# A minibinder on the strand and helix of a Lysobacter STAS/SEC14 domain

The target is a STAS/SEC14 domain-containing protein from Lysobacter, and the binder is a 92-residue minibinder.

Target sequence: MLIEPEPHSLMIDGSSFQIEFRREGDRLWASVTGVTGTLQSTMDYWSMIASETVRAGVALLLVVDHTSGAMLTPDELEVFIGHLAQLGLEQVRTAYVGANLARSAQHETTEILARERGMVARAFNHQSEASLWLRHGER

Starting design: SRRAALAAEATAAARRALARQAEVEKERRRRDGPNDNEVIRVNYQPPPADNPYPFSIALPLVFLLLINLEDSDDEELRRQRRELRELLREML

The two are predicted to dock like this:
């Protein structure tokens, strides 16, 4: 039996991804899979996540990133943070879970830069920690 | 440039559609109650581009909105869906 993916997933190059959204009360869960190791694909999936967050009207956002690919350069990270700050998430408590531990230093830097732009956001290595922080954590 | 102008137009159109969709969703929830456990799945492959940044906000936003906009008896959403389809065609 063949599993039929969405038509766009059949045209995968090195920068394609899938997002699954699930709303649970006042929280949106977003799980990203595929290959998103470029600045463009990273900005693209955050734009989609932010749009769904605004549409759903939730206060809590949990992003679980299972993607692979290269790390962003420091210049690319600055562009990404500028993009992220435009997405309308300032009032949304956001937890990011990066499954790739090799990227932990980049995630920590991204958290610092996002918080400098006024986001209530933190990065975690494990979803359980992120979920706890979303419900009970301090700023 | 022409791409920057198109990106701005598409971003503005997408934001208007998002605002209307949020209104319609609010009305649905008032009428029908909460819809917990809603699941949406999106497969996205960005197009090849000679300048990857001009559509960085607009294209994925328009794409996601077209997935989420259904045939609706709301006349404004139907008009906005047609507008977003035309803009997507011009961006691709």
């Amino acid at each position: 039996m063949l599993i039929e993916p969405e038509p766009h997933s059949l045209m995968i190059d090195g920068s394609s991804f899938q997002i699954e959204f699930r709303r649970e009360g006042d929280r949106l869960w977003a799980s990203v899979t595929g290959v998103t190791g470029t600045l463009q694909s990273t900005m693209d999936y955050w734009s989609m996540i932010a749009s769904e967050t605004v549409r759903a009207g939730v206060a809590l956002l949990l992003v679980v990133d299972h993607t692979s690919g290269a790390m962003l350069t420091p210049d690319e990270l600055e562009v990404f943070i500028g993009h992220l700050a435009q997405l309308g998430l300032e009032q949304v408590r956001t937890a990011y879970v990066g499954a790739n531990l090799a990227r932990s230093a980049q995630h920590e830097t991204t958290e610092i830069l996002a918080r400098e732009r006024g986001m209530v956001a933190r990065a975690f290595n494990h979803q359980s920690e992120a979920s706890l922080w979303l419900r009970h954590g301090e700023r | 440039s022409r791409r920057a102008a198109l990106a701005a137009e598409a971003t503005a159109a997408a934001r208007r559609a998002l605002a209307r969709q949020a209104e319609v969703e609010k009305e649905r929830r008032r009428r029908d109650g909460p819809n917990d456990n809603e699941v949406i799945r999106v497969n996205y492959q960005p197009p090849p581009a000679d300048n990857p940044y001009p559509f960085s906000i607009a294209l994925p936003l328009v794409f996601l909105l077209l997935i989420n906009l259904e045939d609706s008896d709301d006349e404004e959403l139907r008009r906005q869906r047609r507008e977003l389809r035309e803009l997507l065609r011009e961006m691709l």

The binder starts by laying its strand along the target's, pairing backbones with target Phe17, Ile19, Phe21 and Arg23. Its first helix rests on target Val54 and Arg55, while its second runs along the target helix bearing Met43, Asp44, Ser47, Met48 and Ser51.

All structures and binding effects here are computed, not measured, and may be mistaken. Each round mutates the best design so far, and only mutations that improve on it are carried forward.

## The paired strand and its flanking helices

In round 1, carrying Asn43Thr + Leu69Arg, the binder forms a predicted interaction weaker than that of the starting design. Binder Asn43 lies against target Gln18, while Leu69 has no consistent partner. The variant cannot be placed reliably, so the contacts do not reveal which mutation matters.

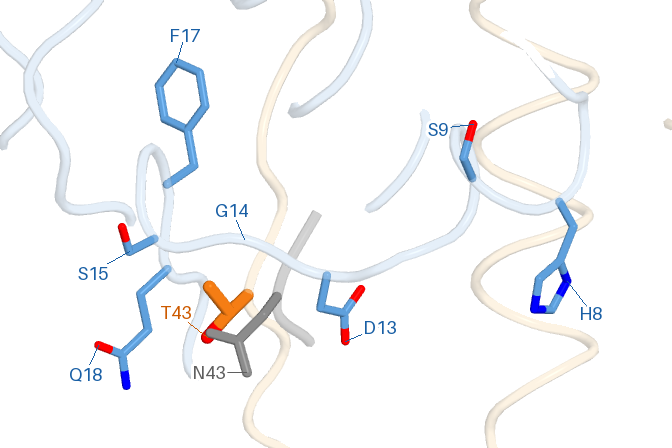
Asn43Thr near target Phe17 and Gln18, with the old side chain gray, the new one orange and target residues blue. Each close-up shows one of several predicted models, with close polar atoms joined by dashes; the text goes by what most predictions agree on, which may be fewer bonds.

The predicted effect of Arg29Ser + Ile40Val + Val42Asn + Pro60Ala, in round 2, is that binding gets much weaker. Binder Arg29 hydrogen-bonds to the backbone of target Ala56, Ile40 and Val42 both cover target Phe21, and Pro60 sits on target Asp44 and Ser47. No clear binding mode emerges. Shortening one side chain over the aromatic ring and making the other polar plausibly spoils a hydrophobic patch.

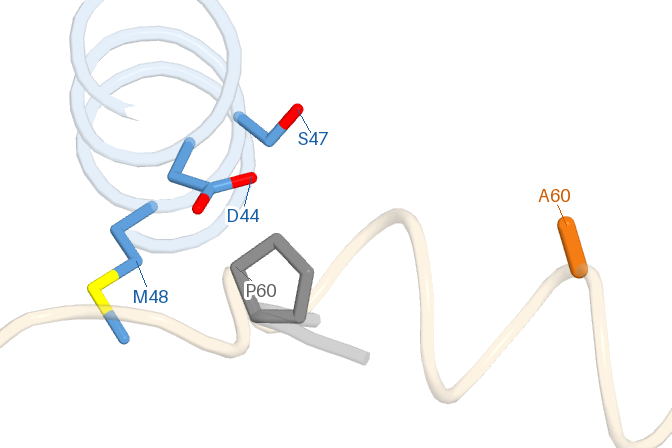
Pro60Ala, laid onto the earlier pose, with target Asp44, Ser47 and Met48.

When Arg15Lys + Leu18Ile + Val42Ala + Gln45Arg is introduced in round 3, predicted binding declines sharply. Binder Arg15 and Gln45 only graze the target, but Leu18 rests on target Val54 and Arg55, and Val42 on Phe21. Reshaping or trimming those nonpolar side chains seems the likelier cost, though the variant's position is uncertain.

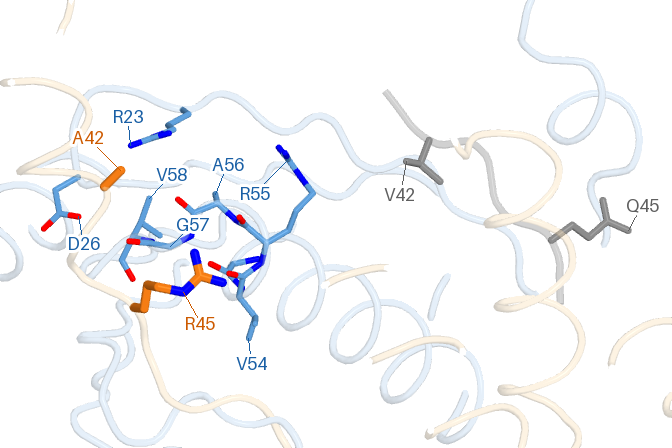
Val42Ala and Gln45Arg, laid onto the earlier pose, with target Arg23, Val54, Arg55 and Ala56.

Introduced in round 4, Gln21Leu + Leu61Ala produces no net change in predicted binding. Binder Leu21 lies on target Arg55 as the glutamine did, and the smaller Ala61 meets target Ser47 in place of Ser51. The binder shifts, gaining contact with target Ala56 and Arg22 while its Pro52 and Tyr53 leave target Leu39, Gln40 and Met43. These exchanges may cancel out.

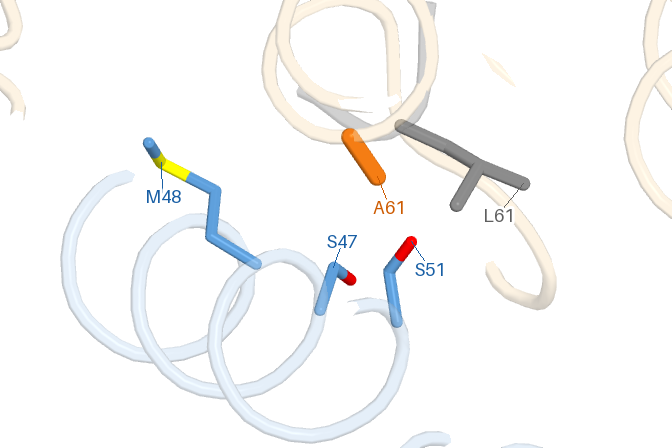
Leu61Ala with target Ser47, Met48 and Ser51.

Carrying Asn43Thr + Pro54Gly in round 5, the binder is expected to interact more weakly than the best design so far. The residue facing target Gln18 changes again, now alongside a second-helix proline with no regular target contact. Glycine could loosen that helix, but the shared threonine could also contribute, and there is no dependable model to decide between them.

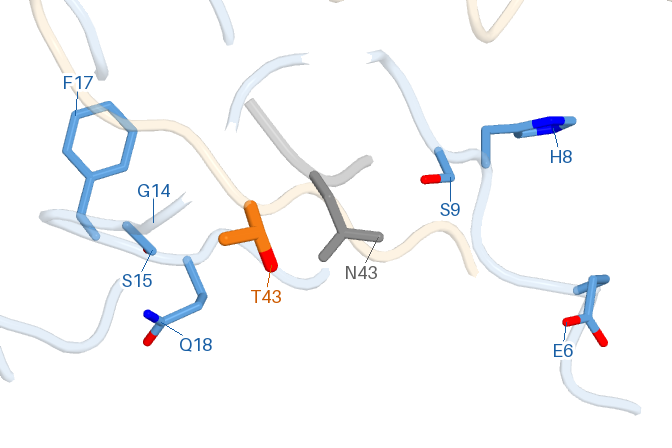
Asn43Thr with target Ser15, Phe17 and Gln18.

The expected effect of Glu38Gln + Ile40Phe + Arg41Val + Phe63Leu, in round 6, is that binding gets much weaker. The mutations remove the charges behind binder Glu38's salt bridge to target Arg55 and Arg41's to target Glu20. They also put a bulky ring where Ile40 meets target Phe21, and shrink a residue that just brushes target Met48. With the complex poorly defined, lost charge pairing and crowding both remain possible causes.

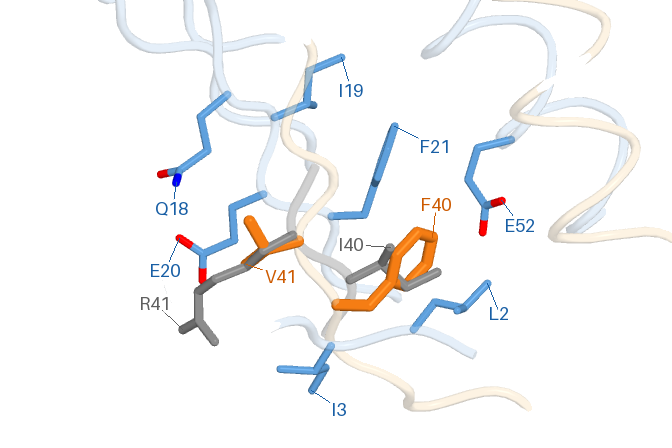
Ile40Phe and Arg41Val with target Ile19, Glu20, Phe21 and Glu52.

## Where the strand meets the target helix

When Arg41Lys + Asn43Met + Tyr44Phe + Leu61Arg is introduced in round 7, modelled binding falls steeply, and the binder finds no settled position. Binder Tyr44 bridges target Phe17 on the strand and Asp44 and Met48 on the helix; phenylalanine keeps its ring but drops the hydroxyl. Lysine preserves the charge facing target Glu20, methionine replaces the amide beside Gln18, and arginine brings a charge to the spot against Ser51. No single mutation can be blamed.

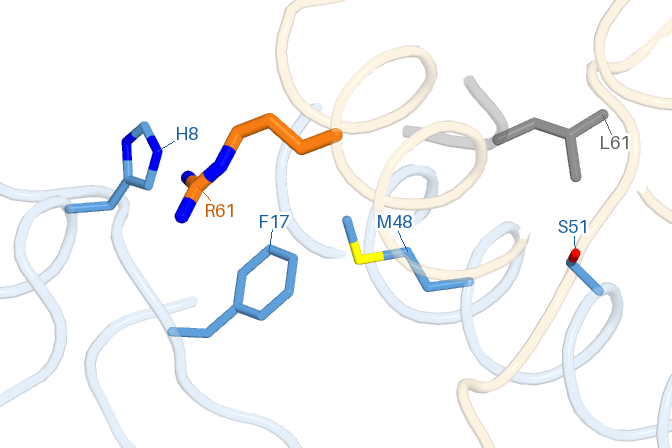
Leu61Arg, laid onto the earlier pose, with target Phe17, Met48 and Ser51.

Introduced in round 8, Tyr44Ile + Phe63Asn produces a large predicted loss in binding. Both binder rings near target Met48 disappear, leaving no trustworthy arrangement. Since Tyr44 makes much fuller contact than Phe63, it is the stronger suspect, and isoleucine may be unable to span strand and helix.

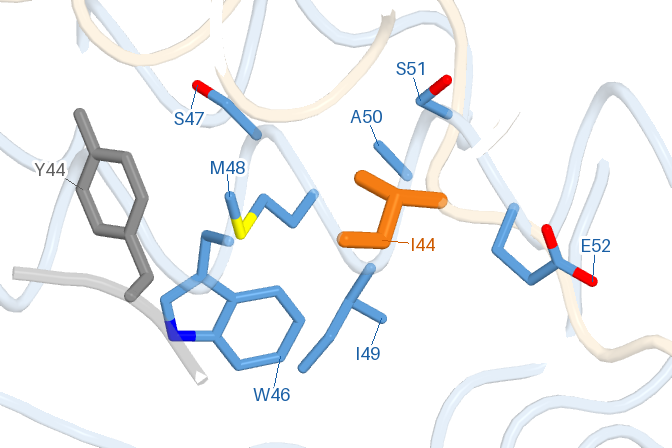
Tyr44Ile, laid onto the earlier pose, with target Ser47, Met48 and Ser51.

Carrying Gln21Leu + Asn43Thr + Val62Phe + Phe63Leu in round 9, the binder forms a predicted interaction far stronger than that of the best design so far, and all four mutations are kept. Binder Val62 had no lasting contact, whereas Phe62 settles against target Phe21, Met48, Ser51 and Glu52. A large ring suits this partly hydrophobic surface between strand and helix. Binder Leu21 stays on target Arg55, Thr43 lightly touches Phe17 and Gln18, and Leu63 skims Ser51.

The binder also shifts, bringing its Glu25 onto target Ala56 and Val39 onto Arg22, and giving up packing on Leu39, Gln40 and Asp44. Phe62 is the most persuasive explanation, since the other three mutations have each appeared in variants that did not improve, but it is not tested alone.

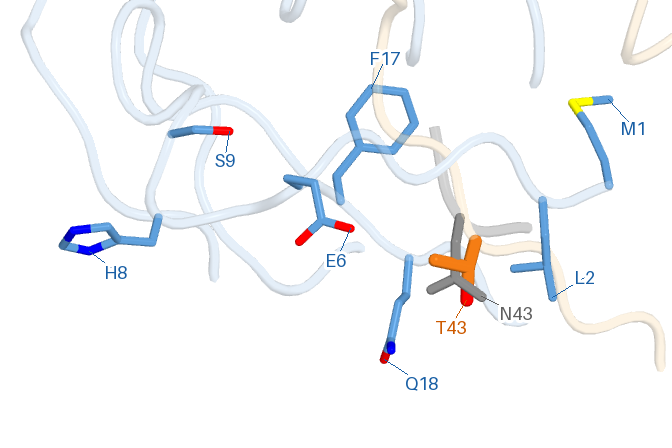
Asn43Thr with target His8, Phe17 and Gln18.

The predicted effect of Gln45Glu + Leu59Ile, in round 10, is that binding gets neither stronger nor weaker. Binder Glu45 extends a glancing contact with target Ser16 to His8, Met11 and Ser15, and Ile59 sits more firmly on target Ser47 than the leucine did. These small peripheral adjustments apparently add little.

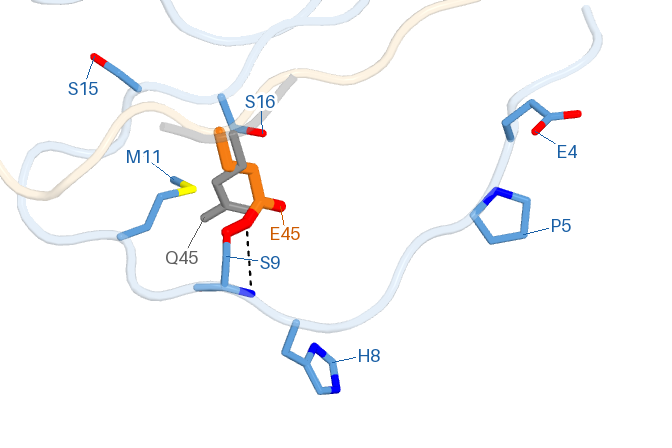
Gln45Glu with target His8, Met11, Ser15 and Ser16.

## The surface around target Phe21 and Met48

When Glu25Gln + Ile40Met + Tyr44Met + Leu61Trp is introduced in round 11, predicted binding declines greatly. Binder Glu25 now forms salt bridges with target Arg23 and Arg55, which glutamine cannot maintain. Flexible methionines replace the side chains on target Phe21 and on Phe17 and Met48, while tryptophan enlarges the residue beside target Ile3. Any of these could matter, and the variant has no well-defined placement.

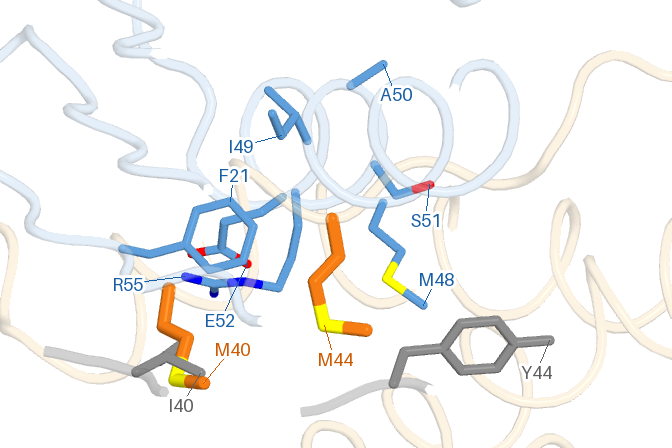
Tyr44Met and Ile40Met, laid onto the earlier pose, with target Phe21, Met48, Glu52 and Arg55.

Introduced in round 12, Ile40Thr + Leu65Glu produces a large loss in computed binding. Binder Thr40 keeps the backbone hydrogen bond to target Phe21 but no longer packs on it. The binder shifts: its Tyr44 trades target Met48 for a hydrogen bond to Asp44, and Phe62 loses target Glu52. This suggests that backbone pairing needs nonpolar packing to support it. Position 65 makes no steady target contact before or after, though a charge there could disturb the binder's own fold.

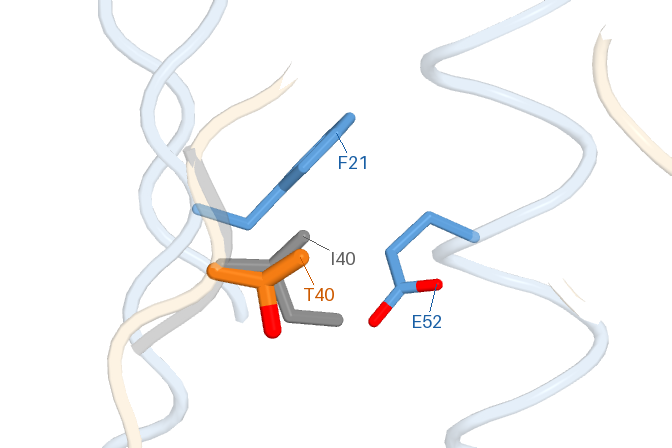
Ile40Thr with target Phe21 and Glu52.

Carrying Glu25Lys + Val42Arg + Tyr44Glu + Leu59Val in round 13, the binder is predicted to interact far more weakly than the best design so far, and no convincing complex forms. Lysine reverses the charge facing target Arg23 and Arg55. Charges also land on the binder strand where it pairs with target Ile19 and covers Phe17 and Met48. These probably outweigh trimming Leu59, which only skims target Ser47 and Ser51.

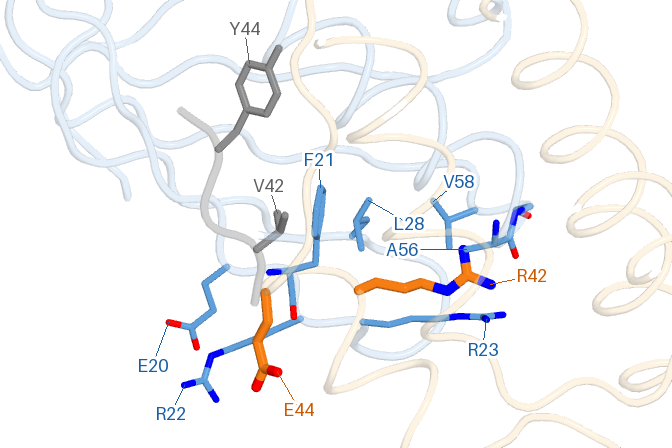
Tyr44Glu and Val42Arg, laid onto the earlier pose, with target Glu20, Phe21, Arg22 and Arg23.

The computed effect of Arg41Tyr + Tyr44Leu, in round 14, is that binding gets far weaker. The binder gives up both the arginine that pairs with target Glu20 and the ring that covers target Phe17 and Met48. Without a reliable structure, this round cannot separate the two.

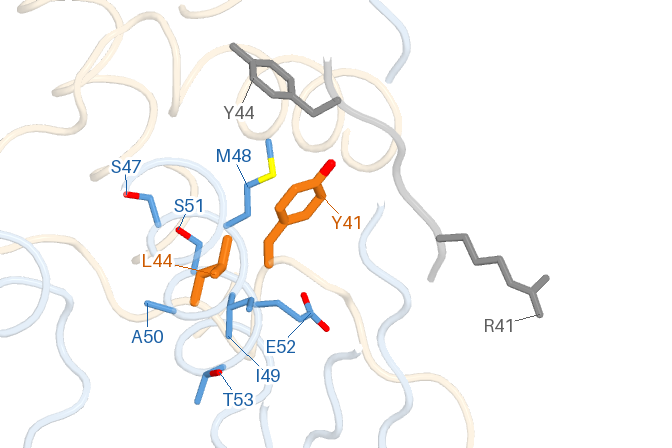
Arg41Tyr and Tyr44Leu, laid onto the earlier pose, with target Ser47, Met48, Ser51 and Glu52.

## The second helix and the edges of the interface

When Pro60Val + Leu69Arg is introduced in round 15, predicted binding improves, and both mutations are kept. Neither position holds a steady target contact before or after. Nearby, binder Pro54 comes to rest on target Gln40, and Phe55 on target Ser47 and His83, while Ser56 lets go of target Gln40 and Asp44. Removing a proline restores a backbone hydrogen-bond donor and may let the helix reseat itself, although the arginine could also contribute.

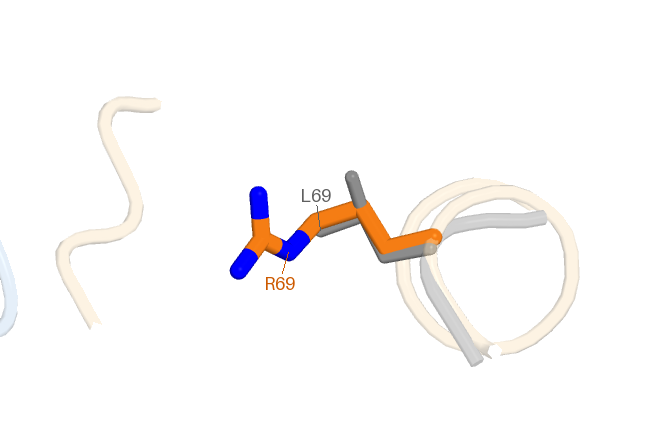
Leu69Arg, with no target residue close enough to be drawn.

Introduced in round 16, Leu18Phe + Asp36Leu + Phe55Ile + Phe62Leu produces a severe drop in predicted binding, with no clear pose. The binder loses its rings against target Ser47 and His83 and against Phe21 and Met48. It also adds bulk at target Val54 and Arg55, and replaces the aspartate that hydrogen-bonds to target Gly25. The result fits an important role for Phe62 without isolating it.

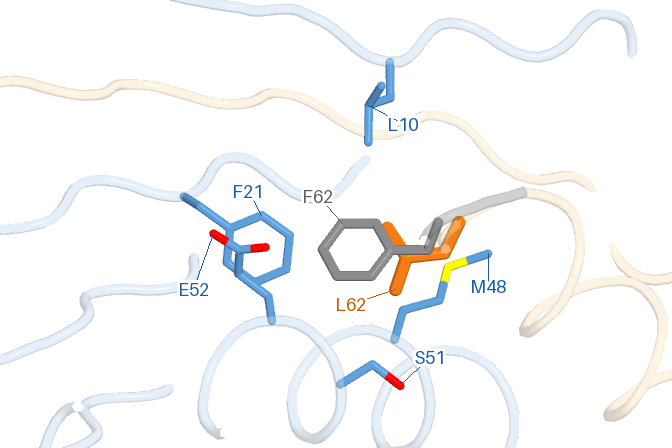
Phe62Leu with target Phe21, Met48, Ser51 and Glu52.

Carrying Arg41Tyr + Pro46Lys in round 17, the binder forms a predicted interaction that roughly matches that of the best design so far. Binder Tyr41 still lies on target Glu20, losing the salt bridge but also the like-charge approach to target Arg22. Lys46 remains marginal near target Ser15, and binder Tyr44, Leu61 and Leu65 pick up target Leu2. Tolerance of Arg41Tyr here points to Tyr44Leu as the main problem in round 14, although the backgrounds differ.

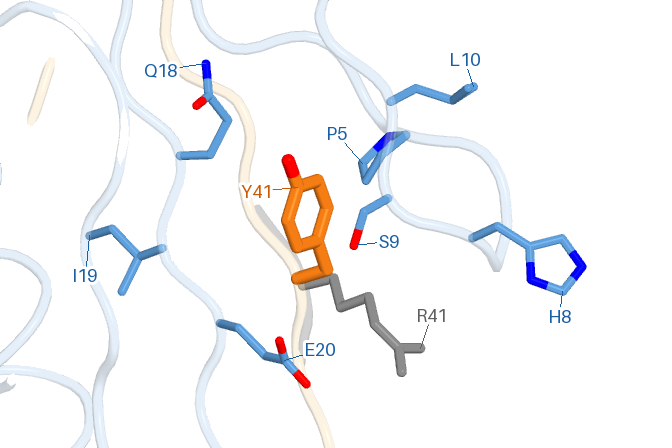
Arg41Tyr with target Gln18, Ile19 and Glu20.

## What the target asks of a binder

The overall best is the round 15 design, carrying Gln21Leu + Asn43Thr + Pro60Val + Val62Phe + Phe63Leu + Leu69Arg. Its modelled interface is confident, and it is predicted to bind far better than the start.

Final design: SRRAALAAEATAAARRALARLAEVEKERRRRDGPNDNEVIRVTYQPPPADNPYPFSIALVLFLLLLINREDSDDEELRRQRRELRELLREML

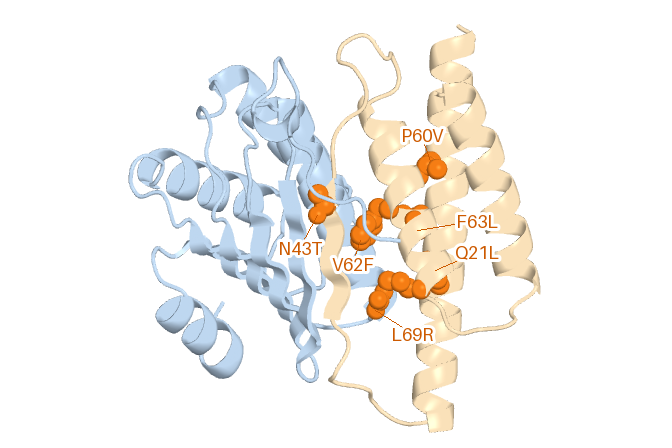
The final complex, with the target pale blue, the binder pale orange and side chains that differ from the start as orange spheres.

The predictions favor a binder strand paired along target Phe17 to Arg23 and backed by hydrophobic packing: Ile40 on target Phe21, a small nonpolar Val42, Tyr44 across target Phe17 and Met48, and an aromatic Phe62 between target Phe21 and the helix. Around this core, the favored design sets Leu18 and Leu21 against target Arg55, offers acidic Glu25 and Glu38 to the Arg23 and Arg55 patch, and rests Phe55 on target Ser47 and His83, with no proline at position 60.

Binder positions 41, 45, 46 and 59 appear more tolerant, and the salt bridge to target Glu20 seems dispensable. The predictions argue against polar or charged replacements at binder positions 40, 42 and 44, losing the rings at 44 or 62, and a positive charge at 25. Every variant altering Ile40, Val42 or Tyr44 is computed to bind far worse, though always with other mutations present, so these preferences remain inferences.